Side-chain swaps in an antibody Fv against a roundworm SH3 domain

The target is an SH3 domain-containing protein from Ascaridoidea, and the sequence here may be just one domain of it. The site combines strand surface with neighbouring loops.

Target: MMTSSENNTSNAEHEIRNDDKTKQICRVLYDFNANADDEITIKAGDCVIIEGRINDDWLYGYTISDKSKTGRFPTTYVTQ

Starting Fv: VH: EVQLVESGGGLVQPGGSLRLSCAASGFTIRNRFLHWVRQSPGKGLEWVARINPGKGSTRYADSVKGRFTISADTSKNTAYLQMNSLRAEDTAIYYCSRRASRRIKGLYYWGQGTLVTVSS VL: DIQMTQSPILLSASVGDRVTITCRASQDIIKVLAWYQQRTNGSPRLLIYSASSLTSGVPSRFSGSRSGTDFTLTISSLQPEDEADYYCQQSVLGPYTFGAGTKVEIK

Co-folded model of the target and the binder:
């Protein structure tokens, strides 16, 4: 499923493709501060690339600003 | 050089208590998550607990929740595992471990382990 | 909890053989899977993280791959020093469960 945010003035909004799928890009709605080494901190207004869905409560992905920051964050804190 | 050294293992009767230590050197534990992992002949490797010493946050495996307490003393650069209400199935080598970085999604640094035997 | 089913339990092979160990997750763990080697009387050693990323200092004969929830560790040409136990572990969501292990022995 391909989903992108509207603003084309940000280099962070390019769609990322993998072997079988285009990765979804979502905008962060609320700040989330990591409290475990499997979580990542995300900031409202940033964009994240979704690598997958862990369960109803958690997505897994990385921030466009720093791809080395990869981990889980709450599903409801980003737009779909 | 990063090092983790476990100590405090030994023989204890069922229902007893034991406190394990993980002395860290080459890094400041305040800035890292520390994990306890145990290994027994019957179950292999089993993750036990994790602490963020800077924030004091903890997480436990269901098998030890309510009986074990992970803690840290940043002034001594040491983490602890307080084990209460010990059972035969808690018999294992206990390792202290951490990731190399947040990006490397695996436990890279390991101590030598300390043996805990729970037996009558 | 996420169950990690590892196979085979025991693998006997000759030096030079291509060896494959598999690990299946009970749910999607994306690529957040690590492989460890443990030699007799040693501590675990991280070989592979994130399914396919080789840890610094690990020989290039080791590789990892993913197909959905199925993960493989491959040793392209088994060496005598590769005789060890091997474990997979997921770390996408706590508790960070391990597979039961695979013993690799040289025949």
């Amino acid at each position: 499923m391909m989903t992108s945010s509207e603003n084309n003035t940000s280099n962070a909004e390019h769609e990322i493709r993998n072997d079988d799928k285009t990765k979804q890009i979502c905008r962060v709605l609320y700040d989330f501060n990591a409290n475990a080494d499997d979580e990542i901190t995300i900031k409202a207004g940033d964009c994240v690339i979704i690598e997958g869905r862990i369960n109803d409560d958690w997505l897994y992905g990385y921030t466009i600003s720093d791809k080395s920051k990869t981990g889980r964050f709450p599903t409801t804190y980003v737009t779909q | 050089e990063v090092q983790l050294v476990e100590s405090g293992g030994g023989l204890v009767q069922p229902g007893g208590s034991l406190r394990l230590s993980c002395a860290a050197s080459g890094f400041t534990i305040r800035n890292r998550f520390l994990h306890w992992v145990r290994q027994s002949p019957g179950k292999g490797l089993e993750w036990v607990a994790r602490i963020n010493p800077g924030k004091g946050s903890t997480r436990y495996a269901d098998s030890v929740k309510g009986r074990f307490t992970i803690s840290a003393d940043t002034s001594k650069n040491t983490a602890y595992l307080q084990m209460n209400s010990l059972r035969a199935e808690d018999t294992a080598i206990y390792y202290c471990s951490r990731r190399a970085s947040r990006r490397i999604k695996g436990l890279y640094y390991w101590g030598q382990g300390t043996l805990v035997t729970v037996s009558s | 909890d996420i169950q990690m089913t590892q196979s085979p339990i025991l693998l006997s092979a000759s030096v030079g053989d291509r060896v494959t160990i598999t690990c299946r997750a009970s749910q999607d763990i994306i690529k957040v899977l690590a492989w460890y080697q443990q030699r007799t009387n040693g501590s675990p050693r991280l070989l592979i993280y994130s399914a396919s990323s080789l840890t610094s200092g690990v020989p290039s004969r080791f590789s990892g791959s993913r197909s959905g929830t199925d993960f493989t560790l491959t040793i392209s040409s088994l060496q005598p020093e590769d005789e060890a136990d091997y474990y997979c572990q997921q770390s996408v969501l706590g508790p960070y469960t391990f597979g039961a292990g695979t013993k690799v022995e040289i025949k």

Numbering runs sequentially along each chain. All structures and binding outcomes here are computational estimates, and none has been measured.

At the start, the heavy chain mostly meets target loops Asn33 to Asp38 and Ser68 to Thr70, while the light chain covers strand residues including Glu51, Ile54, Tyr60 and Arg72. Each variant is built on and compared with the best design so far, the reference.

The first variant combines heavy-chain R59E with light-chain V32S and G94S, and predicted binding is essentially unchanged. Glu59 removes a like-charge pairing with target Arg72 but hardly reaches it. Ser32 gives up most of valine's packing on target Tyr60, and position 94 still only grazes target Asp38. Small effects may cancel.

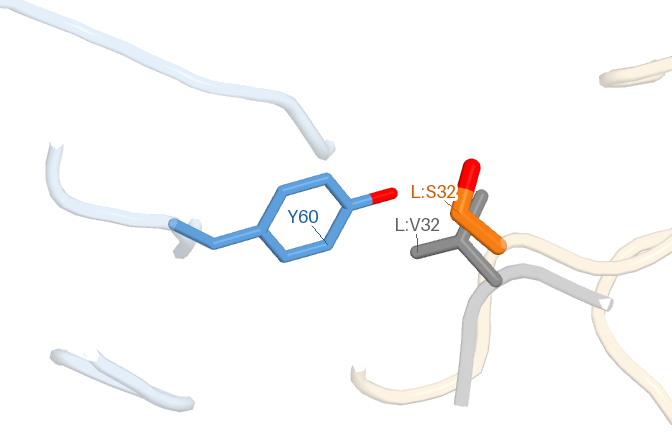
Light-chain V32S beside target Tyr60, with the old side chain gray, the new one orange and target residues blue. Only one of the repeated predictions is pictured each time, with dashes for its possible hydrogen bonds; the discussion ignores those that don't recur across predictions.

Light-chain V32L gives a predicted loss. Leucine still rests on target Tyr60, but light-chain Val92 loses that ring, light-chain Leu93 loses target Arg72, and heavy-chain Arg50 loses target Ala36. The longer side chain probably crowds the interface.

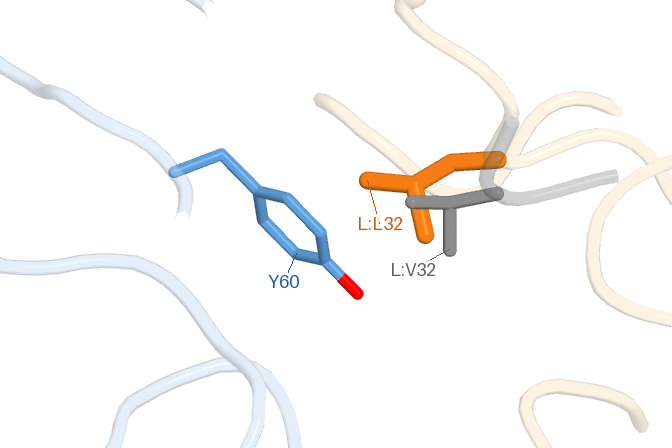
Light-chain V32L beside target Tyr60.

With light-chain L93H, the predicted loss is large. Histidine keeps leucine's packing on target Ile54 and Arg72 and even adds a hydrogen bond to Arg72, so the contacts don't explain it. A polar ring may be costly to bury here.

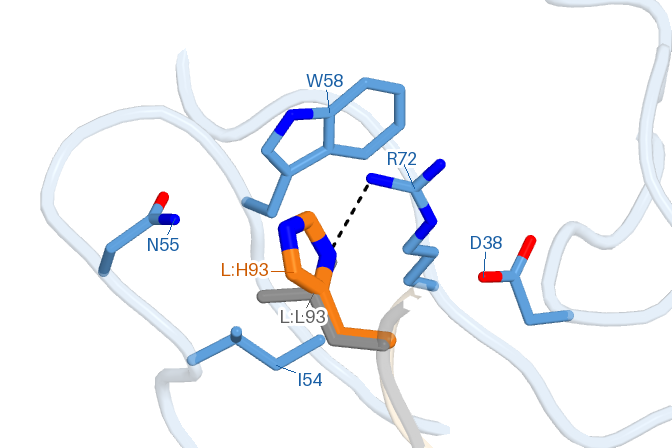
Light-chain L93H near target Ile54, Trp58 and Arg72, with the old binder overlaid on the new pose.

Heavy-chain S57I and R103K with light-chain Y96F leave the prediction about level. Ile57 packs against target Asn35, which serine only brushed, while Lys103 drops the contact with target Ser68. Phe96 stays on target Asp38 but lacks the hydroxyl to hydrogen-bond it. New salt bridges from heavy-chain Arg50 to target Asp37 and Asp38 may compensate.

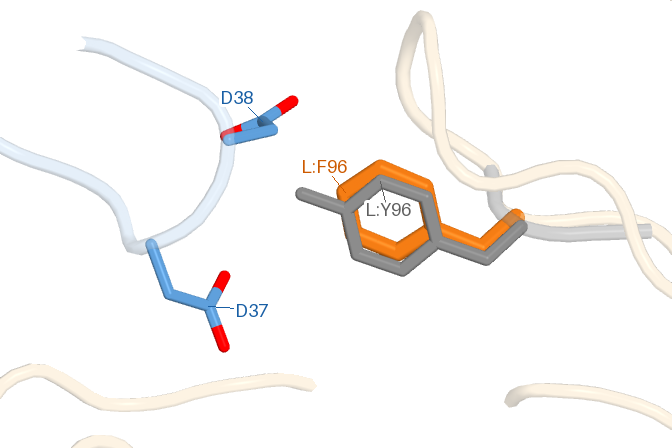
Light-chain Y96F beside target Asp37 and Asp38.

Light-chain L93I brings a predicted gain and becomes the reference. Isoleucine keeps target Ile54 and Arg72 and also reaches Trp58, suggesting that its shape suits this largely nonpolar patch. Further away, heavy-chain Arg102 gains a hydrogen bond to the target's Glu39 backbone, and heavy-chain Lys105 gains one to target Thr70.

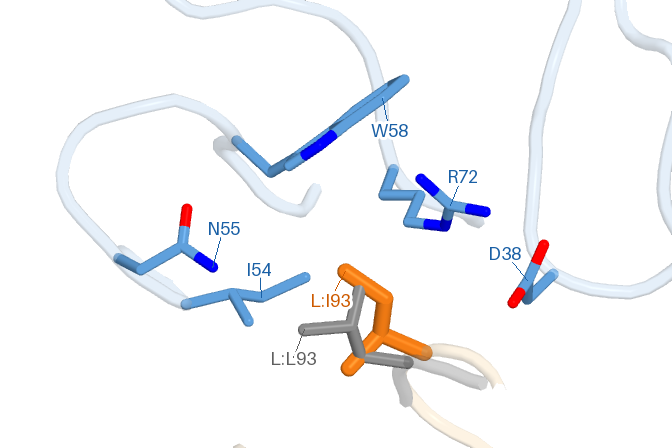
Light-chain L93I near target Ile54, Trp58 and Arg72, with the old binder overlaid on the new pose.

Heavy-chain R99H, I104R and Y109I together produce a large predicted loss. Arg99 held target Asp37 through a salt bridge, a backbone hydrogen bond and packing, whereas the shorter, mostly neutral histidine scarcely reaches it. Positions 104 and 109 have no stable target contact before or after. That makes R99H the likeliest cause, though it is not isolated and the pose also shifts.

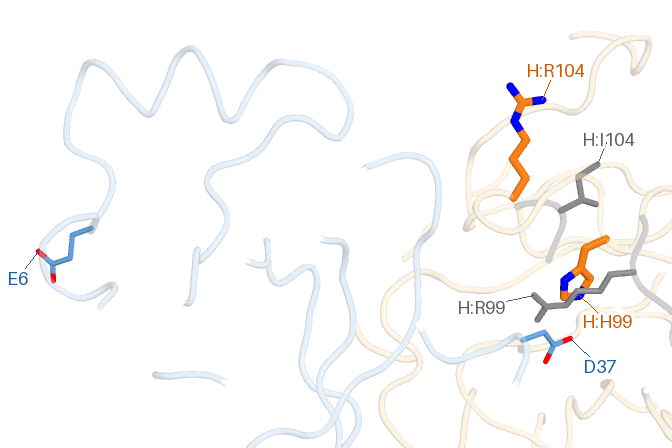
Heavy-chain R99H and I104R with target Glu6 and Asp37.

Light-chain S53N makes no real predicted difference. Neither side chain contacts the target consistently, so the reference stays.

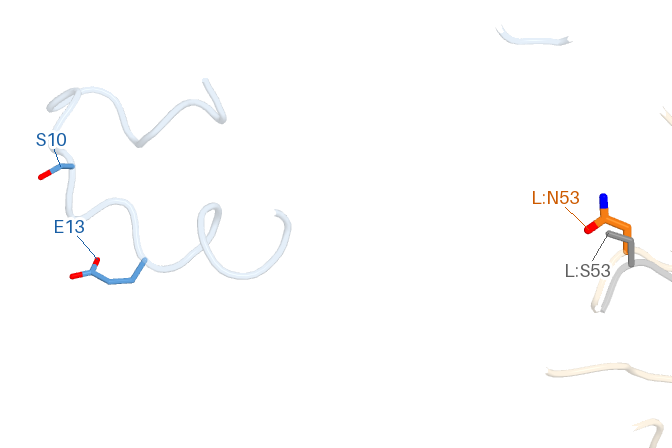
Light-chain S53N with target Ser10 and Glu13.

For light-chain I30V, L54F and I93Y, the result is a predicted loss. Val30 still covers target Glu51, Gly52 and Tyr60, Tyr93 still meets target Ile54, Trp58 and Arg72, and position 54 stays off the interface. With the same partners throughout, the cause is unclear, although a ring at 93 may fit less well.

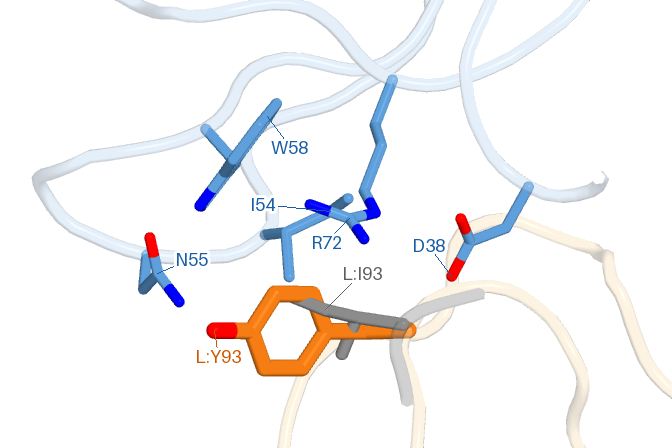
Light-chain I93Y near target Ile54, Trp58 and Arg72.

Light-chain I30W, I93Y and Y96H come out as a large predicted loss. No reliable pose emerges, so the new contacts are unknown. The old residues touched target Tyr60, Trp58 and Asp38 respectively, and adding bulk at two of these spots while altering the third may be too disruptive.

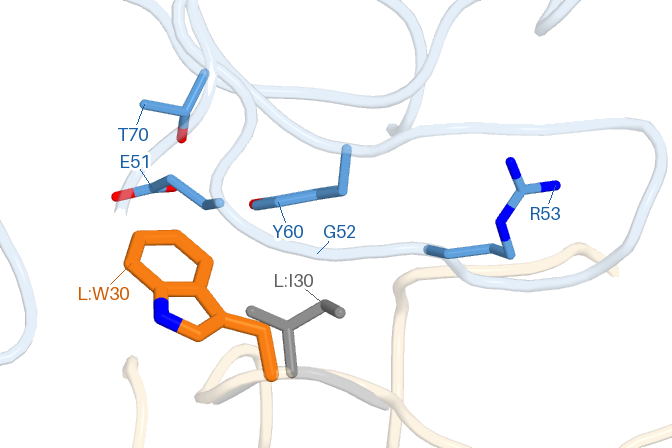
Light-chain I30W near target Glu51, Gly52 and Tyr60, with the variant overlaid on the earlier pose.

A predicted loss follows heavy-chain K105G. Lysine packed on target Thr70 and hydrogen-bonded both its backbone and side chain, and glycine keeps none of this. Heavy-chain Arg102 also loses its bond to target Glu39. Lys105 seems to anchor the loop, though glycine's flexibility could contribute too.

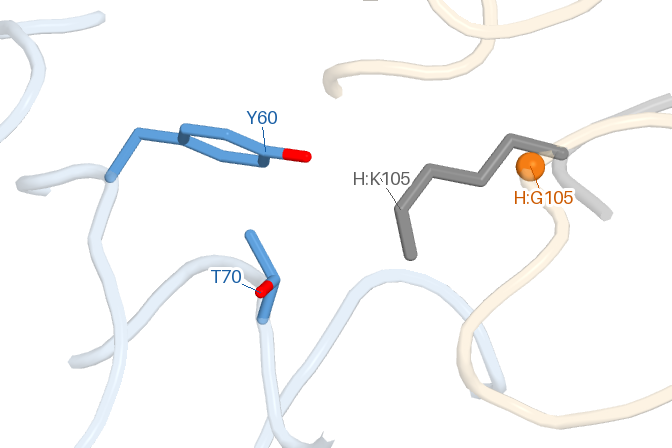
Heavy-chain K105G with target Tyr60 and Thr70.

Heavy-chain G54K, R102P and R103E yield a predicted gain, and all three carry forward. Arg103 by now only grazed target Ser68, while Glu103 packs against target Lys69, where a negative charge should be more welcome. Pro102 gives up the bond to target Glu39, and position 54 remains out of contact. Heavy-chain Asn52 and Lys55 also gain hydrogen bonds to target Asn35. The credit belongs to the set.

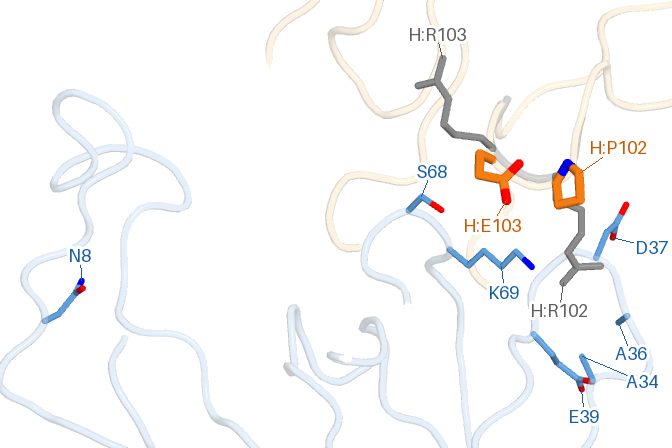
Heavy-chain R103E and R102P with target Glu39, Ser68 and Lys69.

Light-chain I93M is neutral in the prediction, so isoleucine stays. Methionine keeps target Ile54 and Arg72 but misses Trp58, which suggests that contact is not essential. Elsewhere, the two new bonds to target Asn35 disappear, and the salt bridge to target Asp37 passes from heavy-chain Arg99 to Arg50.

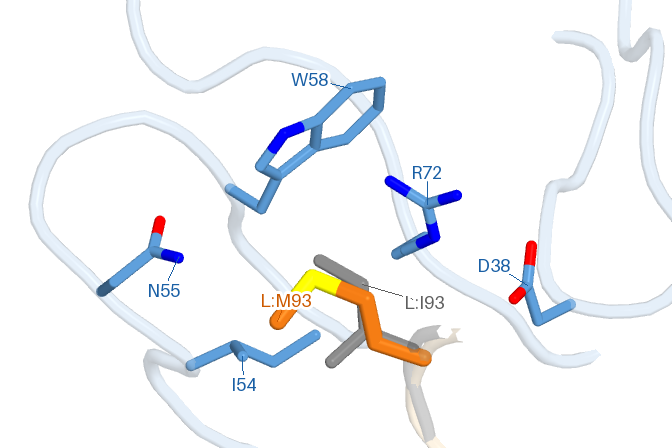
Light-chain I93M near target Ile54, Trp58 and Arg72.

Combining heavy-chain N52H and S57R with light-chain V32A gives a predicted loss. Asn52 and Ser57 both hydrogen-bonded the backbone of target Asn35. His52 loses contact, while Arg57 packs on Asn35 and bonds its side chain. Ala32 still touches target Tyr60. The pose shifts, and heavy-chain Lys55 and Lys105 each lose a hydrogen bond, so the two larger residues may be displacing the binder.

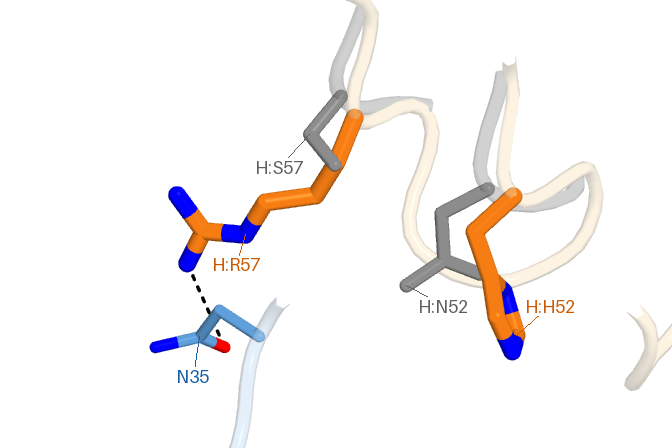
Heavy-chain S57R and N52H beside target Asn35, with the old binder overlaid on the new pose.

Heavy-chain F33M with light-chain I93V and Y96F leads to a large predicted loss. Phe33 lay across target Asn35, Ala36 and Asp37, but methionine meets only Asp37. Val93 keeps target Arg72 while losing Ile54 and Trp58, and Phe96 again cannot hydrogen-bond target Asp38. Since Y96F appeared earlier in a neutral variant, thinner packing at 33 and 93 is the stronger suspect.

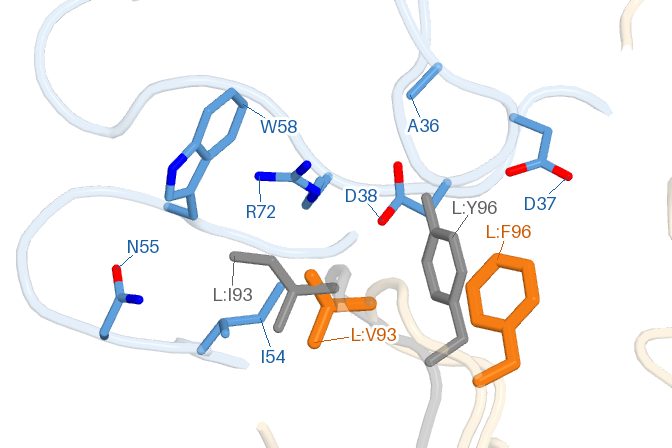
Light-chain I93V and Y96F with target Asp37, Asp38, Ile54, Trp58 and Arg72.

Heavy-chain I29L, S57V and S101N deliver a predicted gain and form the new reference. Val57 trades serine's backbone hydrogen bond for packing on target Asn35. Positions 29 and 101 stay off the target, yet heavy-chain Glu103 now hydrogen-bonds the backbone and side chain of target Thr70. Asn101 may help position that loop, but no swap is tested alone.

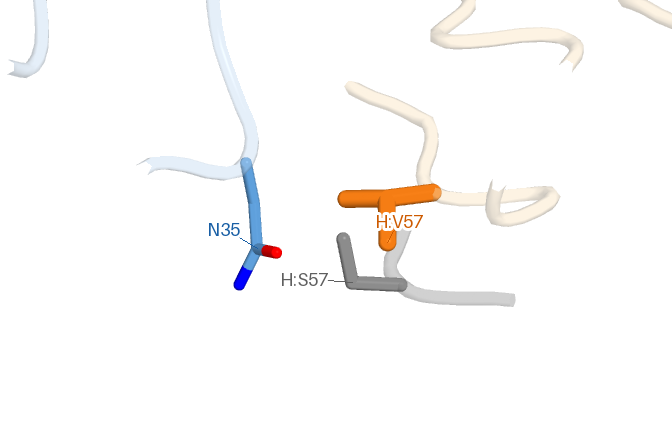
Heavy-chain S57V beside target Asn35.

Heavy-chain R50F and E103Y plus light-chain Y96N amount to a predicted loss. Phe50 touches target Ala36 as arginine did. Tyr103 still packs on target Ser68 and Lys69 but loses both bonds to Thr70, and the short Asn96 lets go of target Asp38. Either missing polar link could matter.

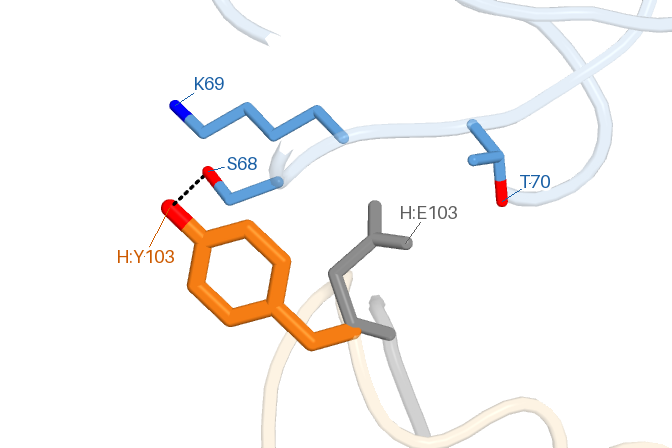
Heavy-chain E103Y with target Ser68, Lys69 and Thr70.

Light-chain D28N, I30V and Y96E register a predicted loss. Asn28 hydrogen-bonds the backbone of target Arg53, which aspartate hardly touched, and Val30 keeps isoleucine's partners. Glu96, however, replaces tyrosine's packing and hydrogen bond with a negative charge beside target Asp37 and Asp38. Repulsion is the plausible explanation, though not an isolated one.

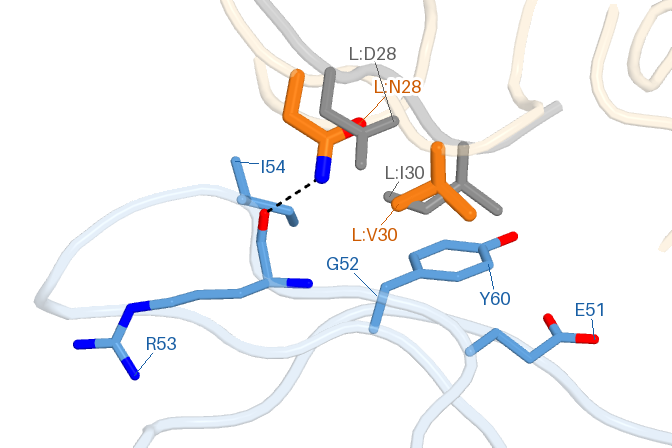
Light-chain I30V and D28N with target Glu51, Gly52, Arg53 and Tyr60.

The best design overall carries light-chain L93I and heavy-chain I29L, G54K, S57V, S101N, R102P and R103E. It shows a large predicted gain over the start, with a confidently modelled interface.

Final Fv: VH: EVQLVESGGGLVQPGGSLRLSCAASGFTLRNRFLHWVRQSPGKGLEWVARINPKKGVTRYADSVKGRFTISADTSKNTAYLQMNSLRAEDTAIYYCSRRANPEIKGLYYWGQGTLVTVSS VL: DIQMTQSPILLSASVGDRVTITCRASQDIIKVLAWYQQRTNGSPRLLIYSASSLTSGVPSRFSGSRSGTDFTLTISSLQPEDEADYYCQQSVIGPYTFGAGTKVEIK

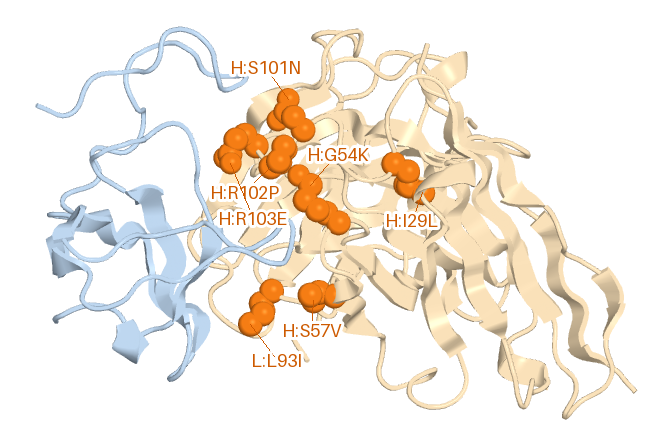
The final complex, with the target pale blue, the binder pale orange and side chains that differ from the start as orange spheres.

On the target's acidic loop, the predictions favor positive or hydrogen-bonding partners: heavy-chain Arg99 and His35 for Asp37, and light-chain Tyr96 for Asp38. Heavy-chain Phe33 supplies a broad packing face, while heavy-chain Asn52, Lys55 and a compact Val57 surround target Asn35. At target Lys69 and Thr70, they favor long polar side chains, heavy-chain Glu103 and Lys105.

On the strands, they favor medium-sized nonpolar residues: isoleucine or methionine at light-chain 93 against target Ile54 and Arg72, and light-chain Ile30, Val32 and Val92 around target Tyr60. The single swaps argue against histidine at light-chain 93, leucine at light-chain 32 and glycine at heavy-chain 105. Less certainly, the combined swaps argue against shortening heavy-chain Arg99, adding bulky rings at light-chain 30 or 93, and placing an acid beside target Asp37 and Asp38.